The target is a STAS domain-containing protein from Ferrovum, and the binder is an antibody Fv, a paired VH and VL. STAS domains are small folds best known from sulfate transporters and bacterial anti-sigma factor antagonists. Everything here is computed, not measured: a structure prediction model judges each interface, and no assay has tested it.

Target sequence: MMRQEGNRILLDGPIVMDTVPTLLNQVALARLGPEVEVDFSAATDLDSAALALMLQWQRESLQTHQKLRFTGVPANLNVLISLYGLSVFLNPSPDLNV

Starting Fv: VH: QVQLVQSGAEVKKPGSSVKVSCKASGGSISKLLISWVRQAPGQGLEWMGWIIPLIDYTNYAQKFQGRVIITADESSNTAYMELNSLKSEDTAVYYCAKQSKLPDYDNSGEVVVPFAIWGQGTMVTVSS VL: DIVLTQTPLSLPVSLGDQASISCRSSQSFVDSDGYTYPHWYLQKPGQSPKLLIYKVSNRYSGVPDRFSGSGSGTDFTLKISRVEAEDLGVYFCSQEGPLYTYTFGAGTKLELK

Predicted starting complex, target first:
């Protein structure tokens, strides 16, 4: 479902309505360092619930003064982020920046 | 082409709650970001919060945190704003508004404008 | 939080005058495209606010070209080259802020002398 490698969270498997609540409960962002990477590159399925995950973790990171980066974000999720004008808040990185 | 039609005026007592509806027509609310904005008589505009119905995700202004609940019902194509523990200071017109993606003529692209289309407003009066 | 300061709060005019309204942001909010920028709304008496100018200088559909917007950084201006009776009302600026928030200026009332 997810792996933690230092300050990197690798999401592997489905990131969907059924799994997002579990991911939110398993991860304590405040216990990671000042910069955190959330890597979507190994995710197998995504639906719109992945956007709710990103919004909630970004909110938490700002409250704890952490910088959160979302990497490996697939095109369909980037379309949703753009639809709602949320790029300014989420700043997703294309894979080319790795 | 999306239009927003709100529920009618309400008179409430202090300490009670109000729930204002905002029905969309000409499109599904699931594709919208719906904001709620209020205006006390003779005063300015005050953003209260928004909802993305597709993901049932809400964001509230700090001032209203704990008193406002914004929801949506896709089957009726309607968003709702509930304000609890009403005080006389909550007397205002309450608006819903939707974002739109509009052309950016300066930069060859698009920009999302958060309050592009507004409902007609709902007057809520709180008096003893 | 972002604070938007509009000046003047009241702007008495005669029809045909040029009018200028200022919106100053307490700080820039930087996004992936650089800075976020104000939008302008007009609220005529007894009506809902309506979008007028978005992202500094873009005129919304149906807005006459006597309306123009300009500015950069934290200082933005709305101008009306020749005020008409239908332009009377309250003008608001708004801007995006942190934690997915939005804010409005206090408004500028454009009214007859």
């Amino acid at each position: 479902m997810m792996r933690q490698e230092g300050n990197r969270i690798l999401l592997d498997g489905p990131i969907v309505m059924d799994t997002v609540p579990t991911l939110l409960n398993q991860v304590a962002l405040a216990r990671l360092g000042p910069e955190v990477e959330v890597d979507f590159s190994a995710a197998t399925d995504l639906d719109s619930a992945a956007l709710a995950l990103m919004l909630q973790w970004q909110r938490e990171s700002l409250q704890t003064h952490q910088k959160l980066r979302f990497t490996g974000v697939p095109a369909n999720l980037n379309v949703l982020i753009s639809l709602y004008g949320l790029s300014v808040f989420l700043n997703p990185s294309p894979d080319l920046n790795v | 082409q999306v239009q927003l039609v709100q529920s009618g005026a309400e008179v409430k007592k202090p300490g009670s709650s109000v729930k204002v509806s905002c029905k969309a027509s000409g499109g599904s609310i699931s594709k919208l970001l719906i904001s709620w904005v209020r205006q006390a008589p003779g005063q300015g505009l005050e953003w209260m919060g928004w909802i993305i119905p597709l993901i049932d995700y809400t964001n509230y202004a700090q001032k209203f945190q704990g008193r406002v609940i914004i929801t949506a019902d896709e089957s009726s194509n309607t968003a709702y704003m509930e304000l609890n523990s009403l005080k006389s200071e909550d007397t205002a017109v309450y608006y819903c508004a939707k974002q739109s993606k509009l052309p950016d003529y300066d930069n060859s692209g698009e920009v999302v404008v958060p309050f592009a289309i507004w409902g007609q407003g709902t007057m809520v009066t709180v008096s003893s | 939080d972002i604070v938007l300061t509009q000046t003047p709060l009241s702007l008495p005019v005669s029809l045909g005058d040029q009018a200028s309204i200022s919106c100053r942001s307490s700080q820039s909010f930087v996004d992936s495209d650089g800075y976020t920028y104000p939008h302008w709304y007009l609220q005529k008496p007894g009506q809902s606010p309506k979008l007028l100018i978005y992202k500094v200088s873009n005129r919304y559909s149906g807005v006459p070209d006597r309306f123009s917007g300009s500015g950069s950084g934290t200082d933005f201006t709305l101008k009306i080259s020749r005020v008409e009776a239908e332009d009377l009302g309250v003008y608001f600026c708004s801007q995006e802020g942190p934690l997915y928030t939005y804010t409005f200026g206090a408004g500028t009332k454009l009214e007859l002398k």

Residues are numbered sequentially along each chain. The site is mostly helical. One stretch runs from the target's Ser48 to Leu62, mixing small and greasy residues with Gln56, Gln58 and Arg59. The other runs from Leu80 to Phe89, with Tyr84 prominent. In the starting model, VH covers Tyr84 and much of the first stretch, while VL reaches Leu55, Arg59, Leu62, Val88 and Phe89. Each mutant below carries two mutations and is compared with the reference, the best design so far.

What happens when VH Ile55 to His is paired with VH Lys31 to Val? Ile55, in CDR-H2, packs against the target's Ser48, Leu51 and Ala52; Lys31, in CDR-H1, only grazes Tyr84. The pair is predicted to be strongly deleterious, and the reference stands. The model no longer places either new residue with confidence. A likely factor is His55, which puts a polar ring where a greasy side chain had been, though Val31 may contribute.

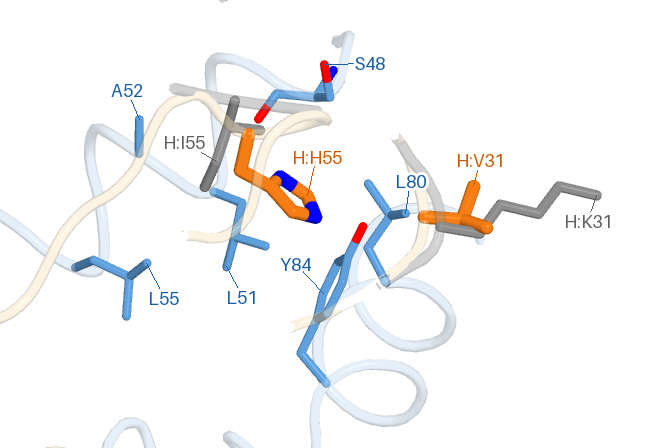
VH Ile55 to His and Lys31 to Val, laid onto the earlier pose: old side chains gray, new ones orange, and target residues including Ser48, Leu51, Ala52 and Tyr84 blue. Only one of the repeated predictions is pictured each time, with dashes for its possible hydrogen bonds; only those that persist from model to model count as bonds in the text.

Can CDR-H2 take VH Leu54 to Lys together with VH Tyr57 to Trp? Leu54 packs on the target's Ser48. Tyr57 packs on Ala52, Leu55 and Gln56, and hydrogen-bonds to Gln56 and Arg59. Predicted affinity is far lower, so the reference is unchanged. Again the placement is uncertain, leaving no contacts to interpret. Lys54 adds charge and Trp57 adds bulk, and either could be the problem.

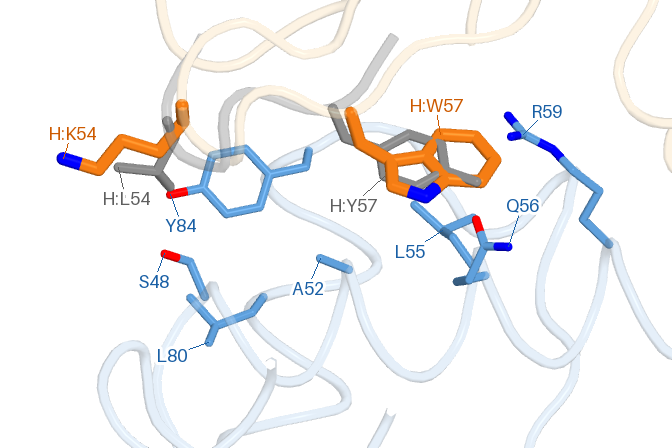
VH Tyr57 to Trp and Leu54 to Lys, beside target residues including Ser48, Ala52, Gln56 and Arg59.

Does the VL need the hydroxyl of Tyr100? This mutant combines VL Tyr100 to Phe, in CDR-L3, with VH Ile52 to Leu, in CDR-H2. Tyr100 hydrogen-bonds to the backbone of the target's Leu55 and packs on Leu55 and Phe89; Ile52 packs on Tyr84. The predicted effect is roughly neutral, and the reference is kept. Phe100 now also packs on Gln58, Arg59 and Leu62, while Leu52 moves to Leu86. Wider aromatic packing may make up for the lost hydrogen bond.

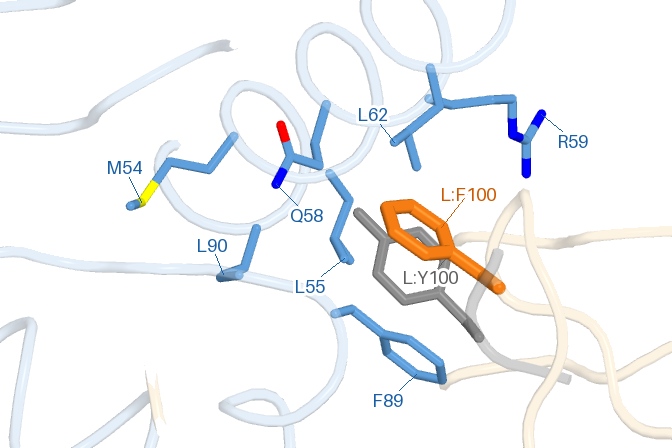
VL Tyr100 to Phe, with target residues including Leu55, Gln58, Arg59, Leu62 and Phe89.

How much does CDR-L1 depend on the charge of VL Asp31? Here Asp31 to Ser joins VL Thr36 to Ser. Asp31 packs on the target's Val88, and Thr36 brushes the same residue. The mutant is expected to change little, so neither mutation is carried forward. Ser31 still packs on Val88, though Ser36 loses its slight touch. That suggests the negative charge matters little at this spot.

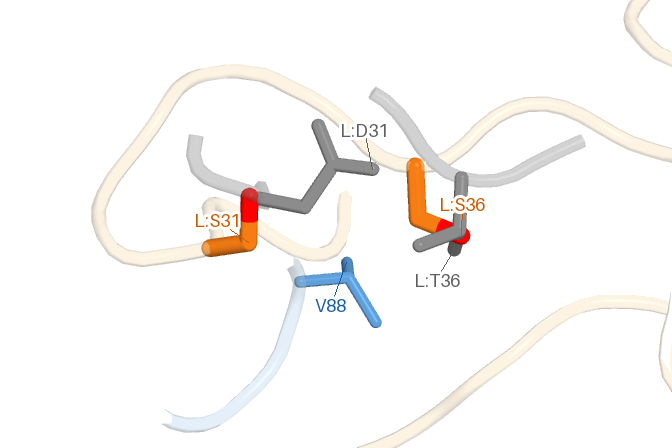
VL Asp31 to Ser and Thr36 to Ser, near the target's Val88.

What if CDR-H3 trades VH Gln99 for Trp and VH Lys101 for Ser? Gln99 packs on the target's Tyr84, and Lys101 hydrogen-bonds to Ser82. This pair is expected to hurt badly, and the reference holds. Neither new residue gets a reliable placement. Trp99 is much larger than Gln, and Ser101 is much shorter than Lys, so both are suspects.

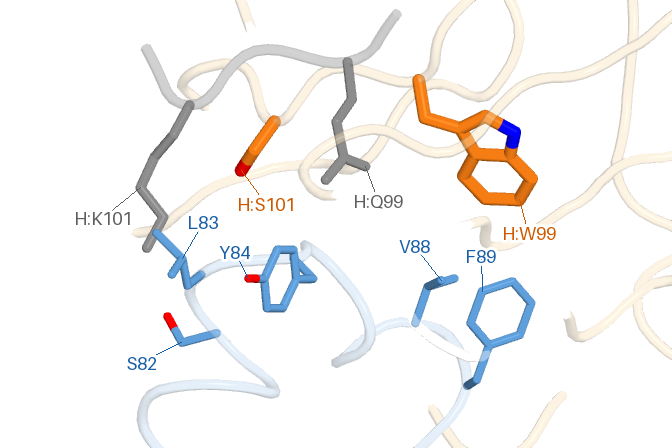
VH Gln99 to Trp and Lys101 to Ser, with target residues including Ser82, Leu83 and Tyr84.

Is the hydroxyl of VH Tyr57 worth keeping? The mutant has Tyr57 to Phe in CDR-H2 and Pro98 to Lys in CDR-L3 of the VL. Tyr57 makes the packing and hydrogen bonds described earlier; Pro98 has no steady contact. The pair is predicted to be beneficial, and both mutations enter the reference. Phe57 keeps its packing on the target's Ala52, Leu55 and Gln56 and adds Arg59, while Lys98 still makes no steady contact. The retained aromatic ring may matter more than the lost hydrogen bonds, but Lys98's share is unknown.

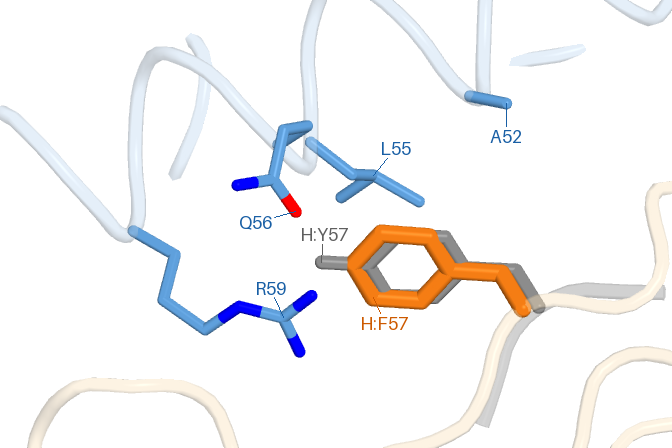
VH Tyr57 to Phe, with the target's Ala52, Leu55, Gln56 and Arg59.

Could a larger CDR-H1 residue and a smaller CDR-H2 one work together? VH Leu32 to Trp is tried with VH Leu54 to Thr. Leu32 only skims the target's Tyr84, while Leu54 packs on Ser48. The mutant is predicted to weaken binding, and the reference remains. Trp32 gains nothing over Leu32, and Thr54 touches Ser48 and Tyr84 only lightly. Thr is smaller and more polar than Leu, which may explain the thinner packing.

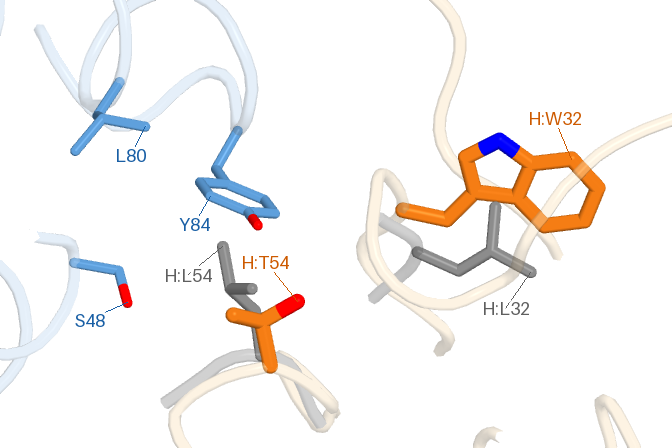
VH Leu54 to Thr and Leu32 to Trp, near the target's Ser48, Leu80 and Tyr84.

What do two VL residues without steady contacts have to offer? Val30 to Leu, in CDR-L1, is paired with Glu96 to Thr, in CDR-L3. This mutant is expected to help, and both changes join the reference. Leu30 still has no steady contact, and Thr96 makes only a light one with the target's Phe89. Removing a negative charge near that greasy ring may be favorable, but the contacts explain little of the gain.

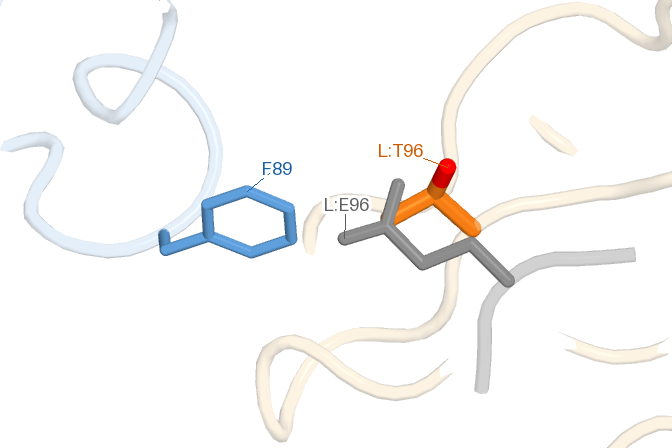
VL Glu96 to Thr, beside the target's Phe89.

Will acids be tolerated at VH Ile52 and VL Tyr100? Both become Asp. Ile52 packs on the target's Tyr84, and Tyr100 on Leu55 and Phe89. Predicted affinity drops sharply, and the reference is retained. The model cannot place either Asp confidently. Putting charge in two largely nonpolar contact areas is a plausible cause, though the pair doesn't show which Asp costs more.

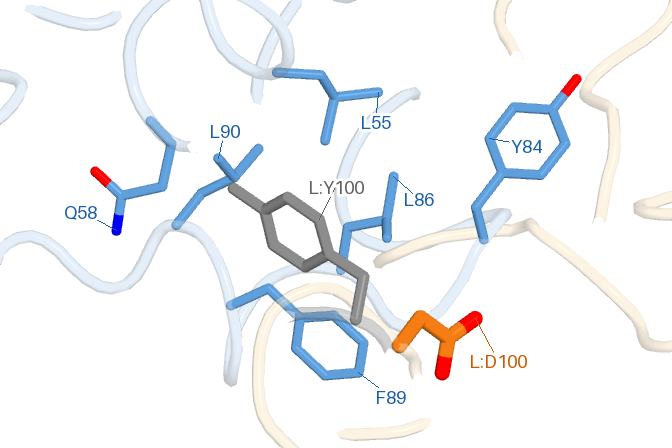
VL Tyr100 to Asp, laid onto the earlier pose, with target residues including Leu55, Leu86 and Phe89.

How does VH Ile52 to Leu behave alongside VL Tyr35 to Asn? Ile52 packs on the target's Tyr84; Tyr35, in CDR-L1, just touches Val88. The combination is predicted to be strongly deleterious, so the reference stays put. Leu52 keeps its packing on Tyr84, but Asn35 has no steady contact. Elsewhere, VH Phe57 loses Ala52 and VL Tyr100 loses Leu55. Since Leu52 was close to neutral in an earlier pair, losing the aromatic ring at VL 35 is a suspect, not a proven cause.

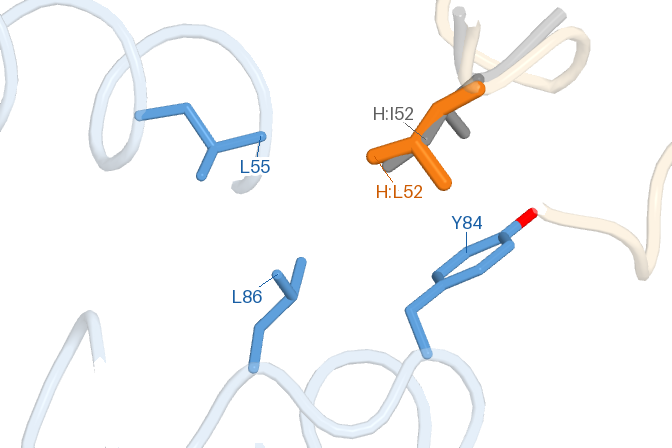
VH Ile52 to Leu, with the target's Leu55, Tyr84 and Leu86.

Can two polar residues give way to aliphatic ones? VH Gln99 to Ile, in CDR-H3, is combined with VL Tyr100 to Leu. In this reference, the Gln99 side chain hydrogen-bonds to the backbone of the target's Tyr84, and Tyr100 packs on Leu55 and Phe89. The swap is predicted to strengthen binding, and both mutations are kept. Ile99 packs on Tyr84, and Leu100 on Leu86 and Phe89. VL Lys98 also now packs on Leu62. Greasy side chains seem to suit these surfaces, though the two contributions can't be separated.

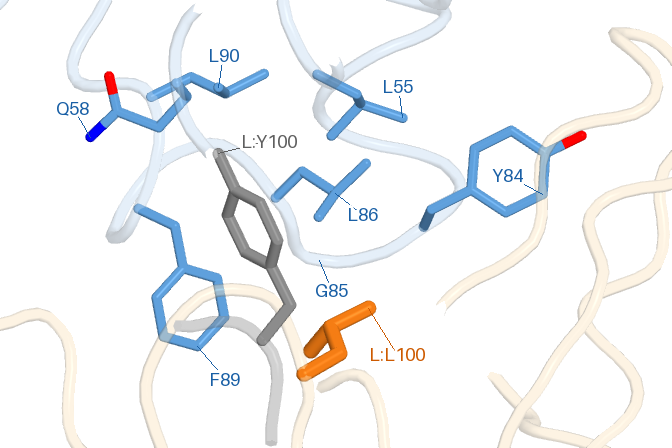
VL Tyr100 to Leu, with target residues including Leu55, Leu86 and Phe89.

Is there room for two Trp residues in the VH? Asn59 to Trp, in CDR-H2, accompanies Ile99 to Trp, in CDR-H3. Asn59 lightly touches the target's Arg59, and Ile99 packs on Tyr84. The mutant is expected to hurt severely, and the reference doesn't change. Yet Trp59 packs on Arg59 and Leu62, and Trp99 on Leu83 and Tyr84. These extra contacts don't explain the drop; the cost of fitting such large side chains is one possibility.

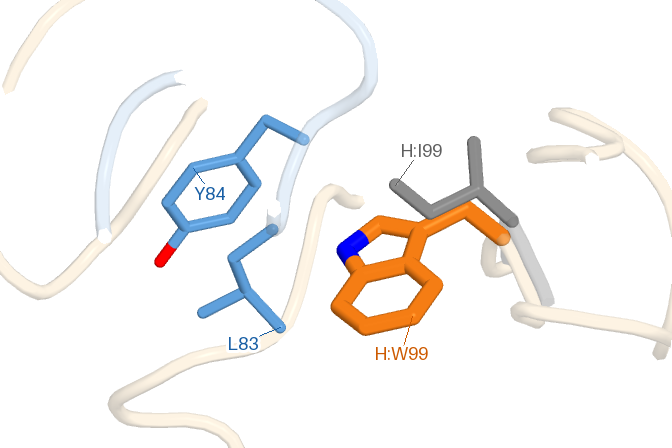
VH Ile99 to Trp, beside the target's Leu83 and Tyr84.

How much side chain does VH position 55 need? Ile55 to Ala is paired with VH Lys101 to Arg. Ile55 packs on the target's Ser48, Leu51 and Ala52, and Lys101 now barely meets Leu83. The predicted result is about even, so the reference carries on as before. Ala55 touches the same three residues more lightly, while the Arg101 side chain hydrogen-bonds to the backbone of Ser82. That new bond may offset the thinner packing.

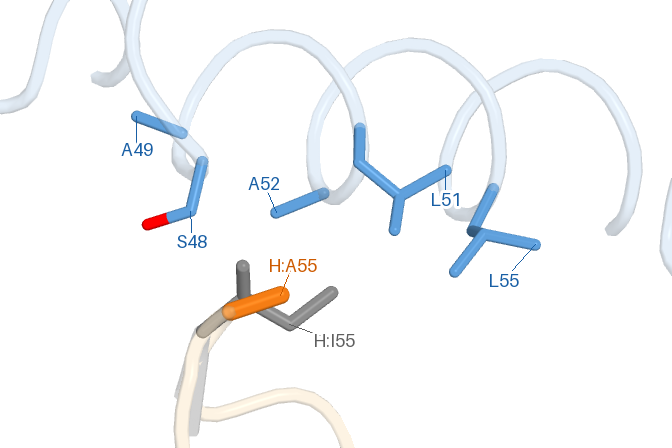
VH Ile55 to Ala, near target residues including Ser48, Leu51 and Ala52.

What does reversing the charge at VL position 98 do? Lys98 to Asp is joined by VH Ser30 to Lys, in CDR-H1. Lys98 packs on the target's Leu62, and Ser30 grazes Tyr84. The mutant is predicted to be deleterious, and the reference persists. Asp98 only brushes Leu62 and Phe89. The backbone of Lys30 hydrogen-bonds to Tyr84, but VH Lys31 loses its own backbone bond there. Asp is shorter than Lys, which may weaken the packing at 98.

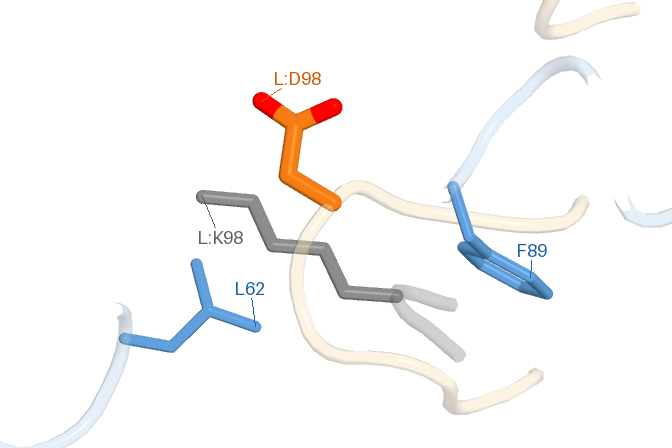
VL Lys98 to Asp, with the target's Leu62 and Phe89.

Can the VL swap Tyr35 for Trp and Leu99 for Val? Tyr35 lightly touches the target's Phe89, and Leu99, in CDR-L3, packs on Gln58 and Arg59. Predicted affinity is lower, leaving the reference in place. Trp35 has no steady contact, and Val99 packs on Leu62 instead of Gln58 and Arg59. Val's smaller side chain may contribute, but Trp35 could matter too.

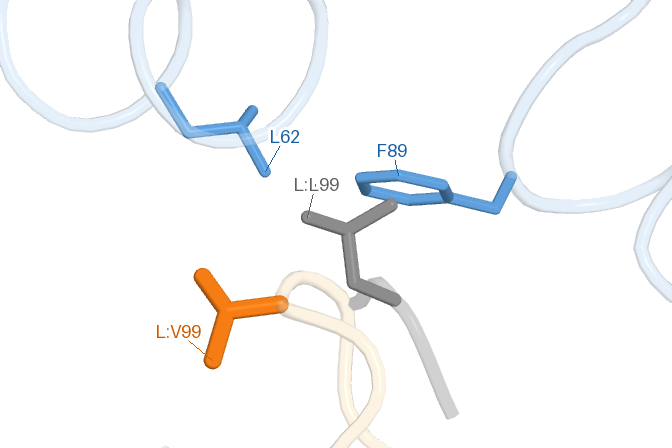
VL Leu99 to Val, the old binder laid onto the new pose, with the target's Leu62 and Phe89.

The best design is therefore the reference after the Ile99 and Leu100 pair. It carries VH Tyr57 to Phe and Gln99 to Ile, plus VL Val30 to Leu, Glu96 to Thr, Pro98 to Lys and Tyr100 to Leu. Its predicted improvement over the starting Fv is large, and its modelled interface is confident.

Final Fv: VH: QVQLVQSGAEVKKPGSSVKVSCKASGGSISKLLISWVRQAPGQGLEWMGWIIPLIDFTNYAQKFQGRVIITADESSNTAYMELNSLKSEDTAVYYCAKISKLPDYDNSGEVVVPFAIWGQGTMVTVSS VL: DIVLTQTPLSLPVSLGDQASISCRSSQSFLDSDGYTYPHWYLQKPGQSPKLLIYKVSNRYSGVPDRFSGSGSGTDFTLKISRVEAEDLGVYFCSQTGKLLTYTFGAGTKLELK

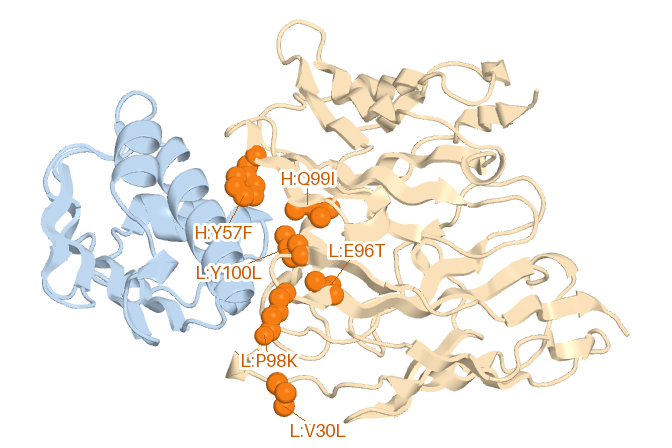
The whole final complex, target pale blue and binder pale orange, with side chains that differ from the start as orange spheres.

What does this target want from a binder? The predictions favor a mostly nonpolar surface. In the VH, Ile52, Ile99 and Val112 pack on the target's Tyr84, Leu54 covers Ser48, Ile55 meets Ser48, Leu51 and Ala52, and Phe57 spans Ala52 to Arg59. Backbone hydrogen bonds from VH Lys31 to Tyr84 and from VH Thr58 to Arg59 add polar anchors. In the VL, Leu100 suits Leu86 and Phe89, Leu99 suits Gln58 and Arg59, Lys98 lies along Leu62, and Thr96 packs on Phe89.

Some positions look flexible. Ala at VH 55 and Phe at VL 100 each appear in a near-neutral pair, while Leu at VH 52 appears in one near-neutral pair and one very poor one. The predictions advise against Asp at VH 52 or VL 100, His at VH 55, Lys or Thr at VH 54, and Trp at VH 57 or 99. Tyr is the safer choice at VL 35, where both replacements sit in losing pairs. Because every mutant changes two residues, these are leads about single positions, not proof.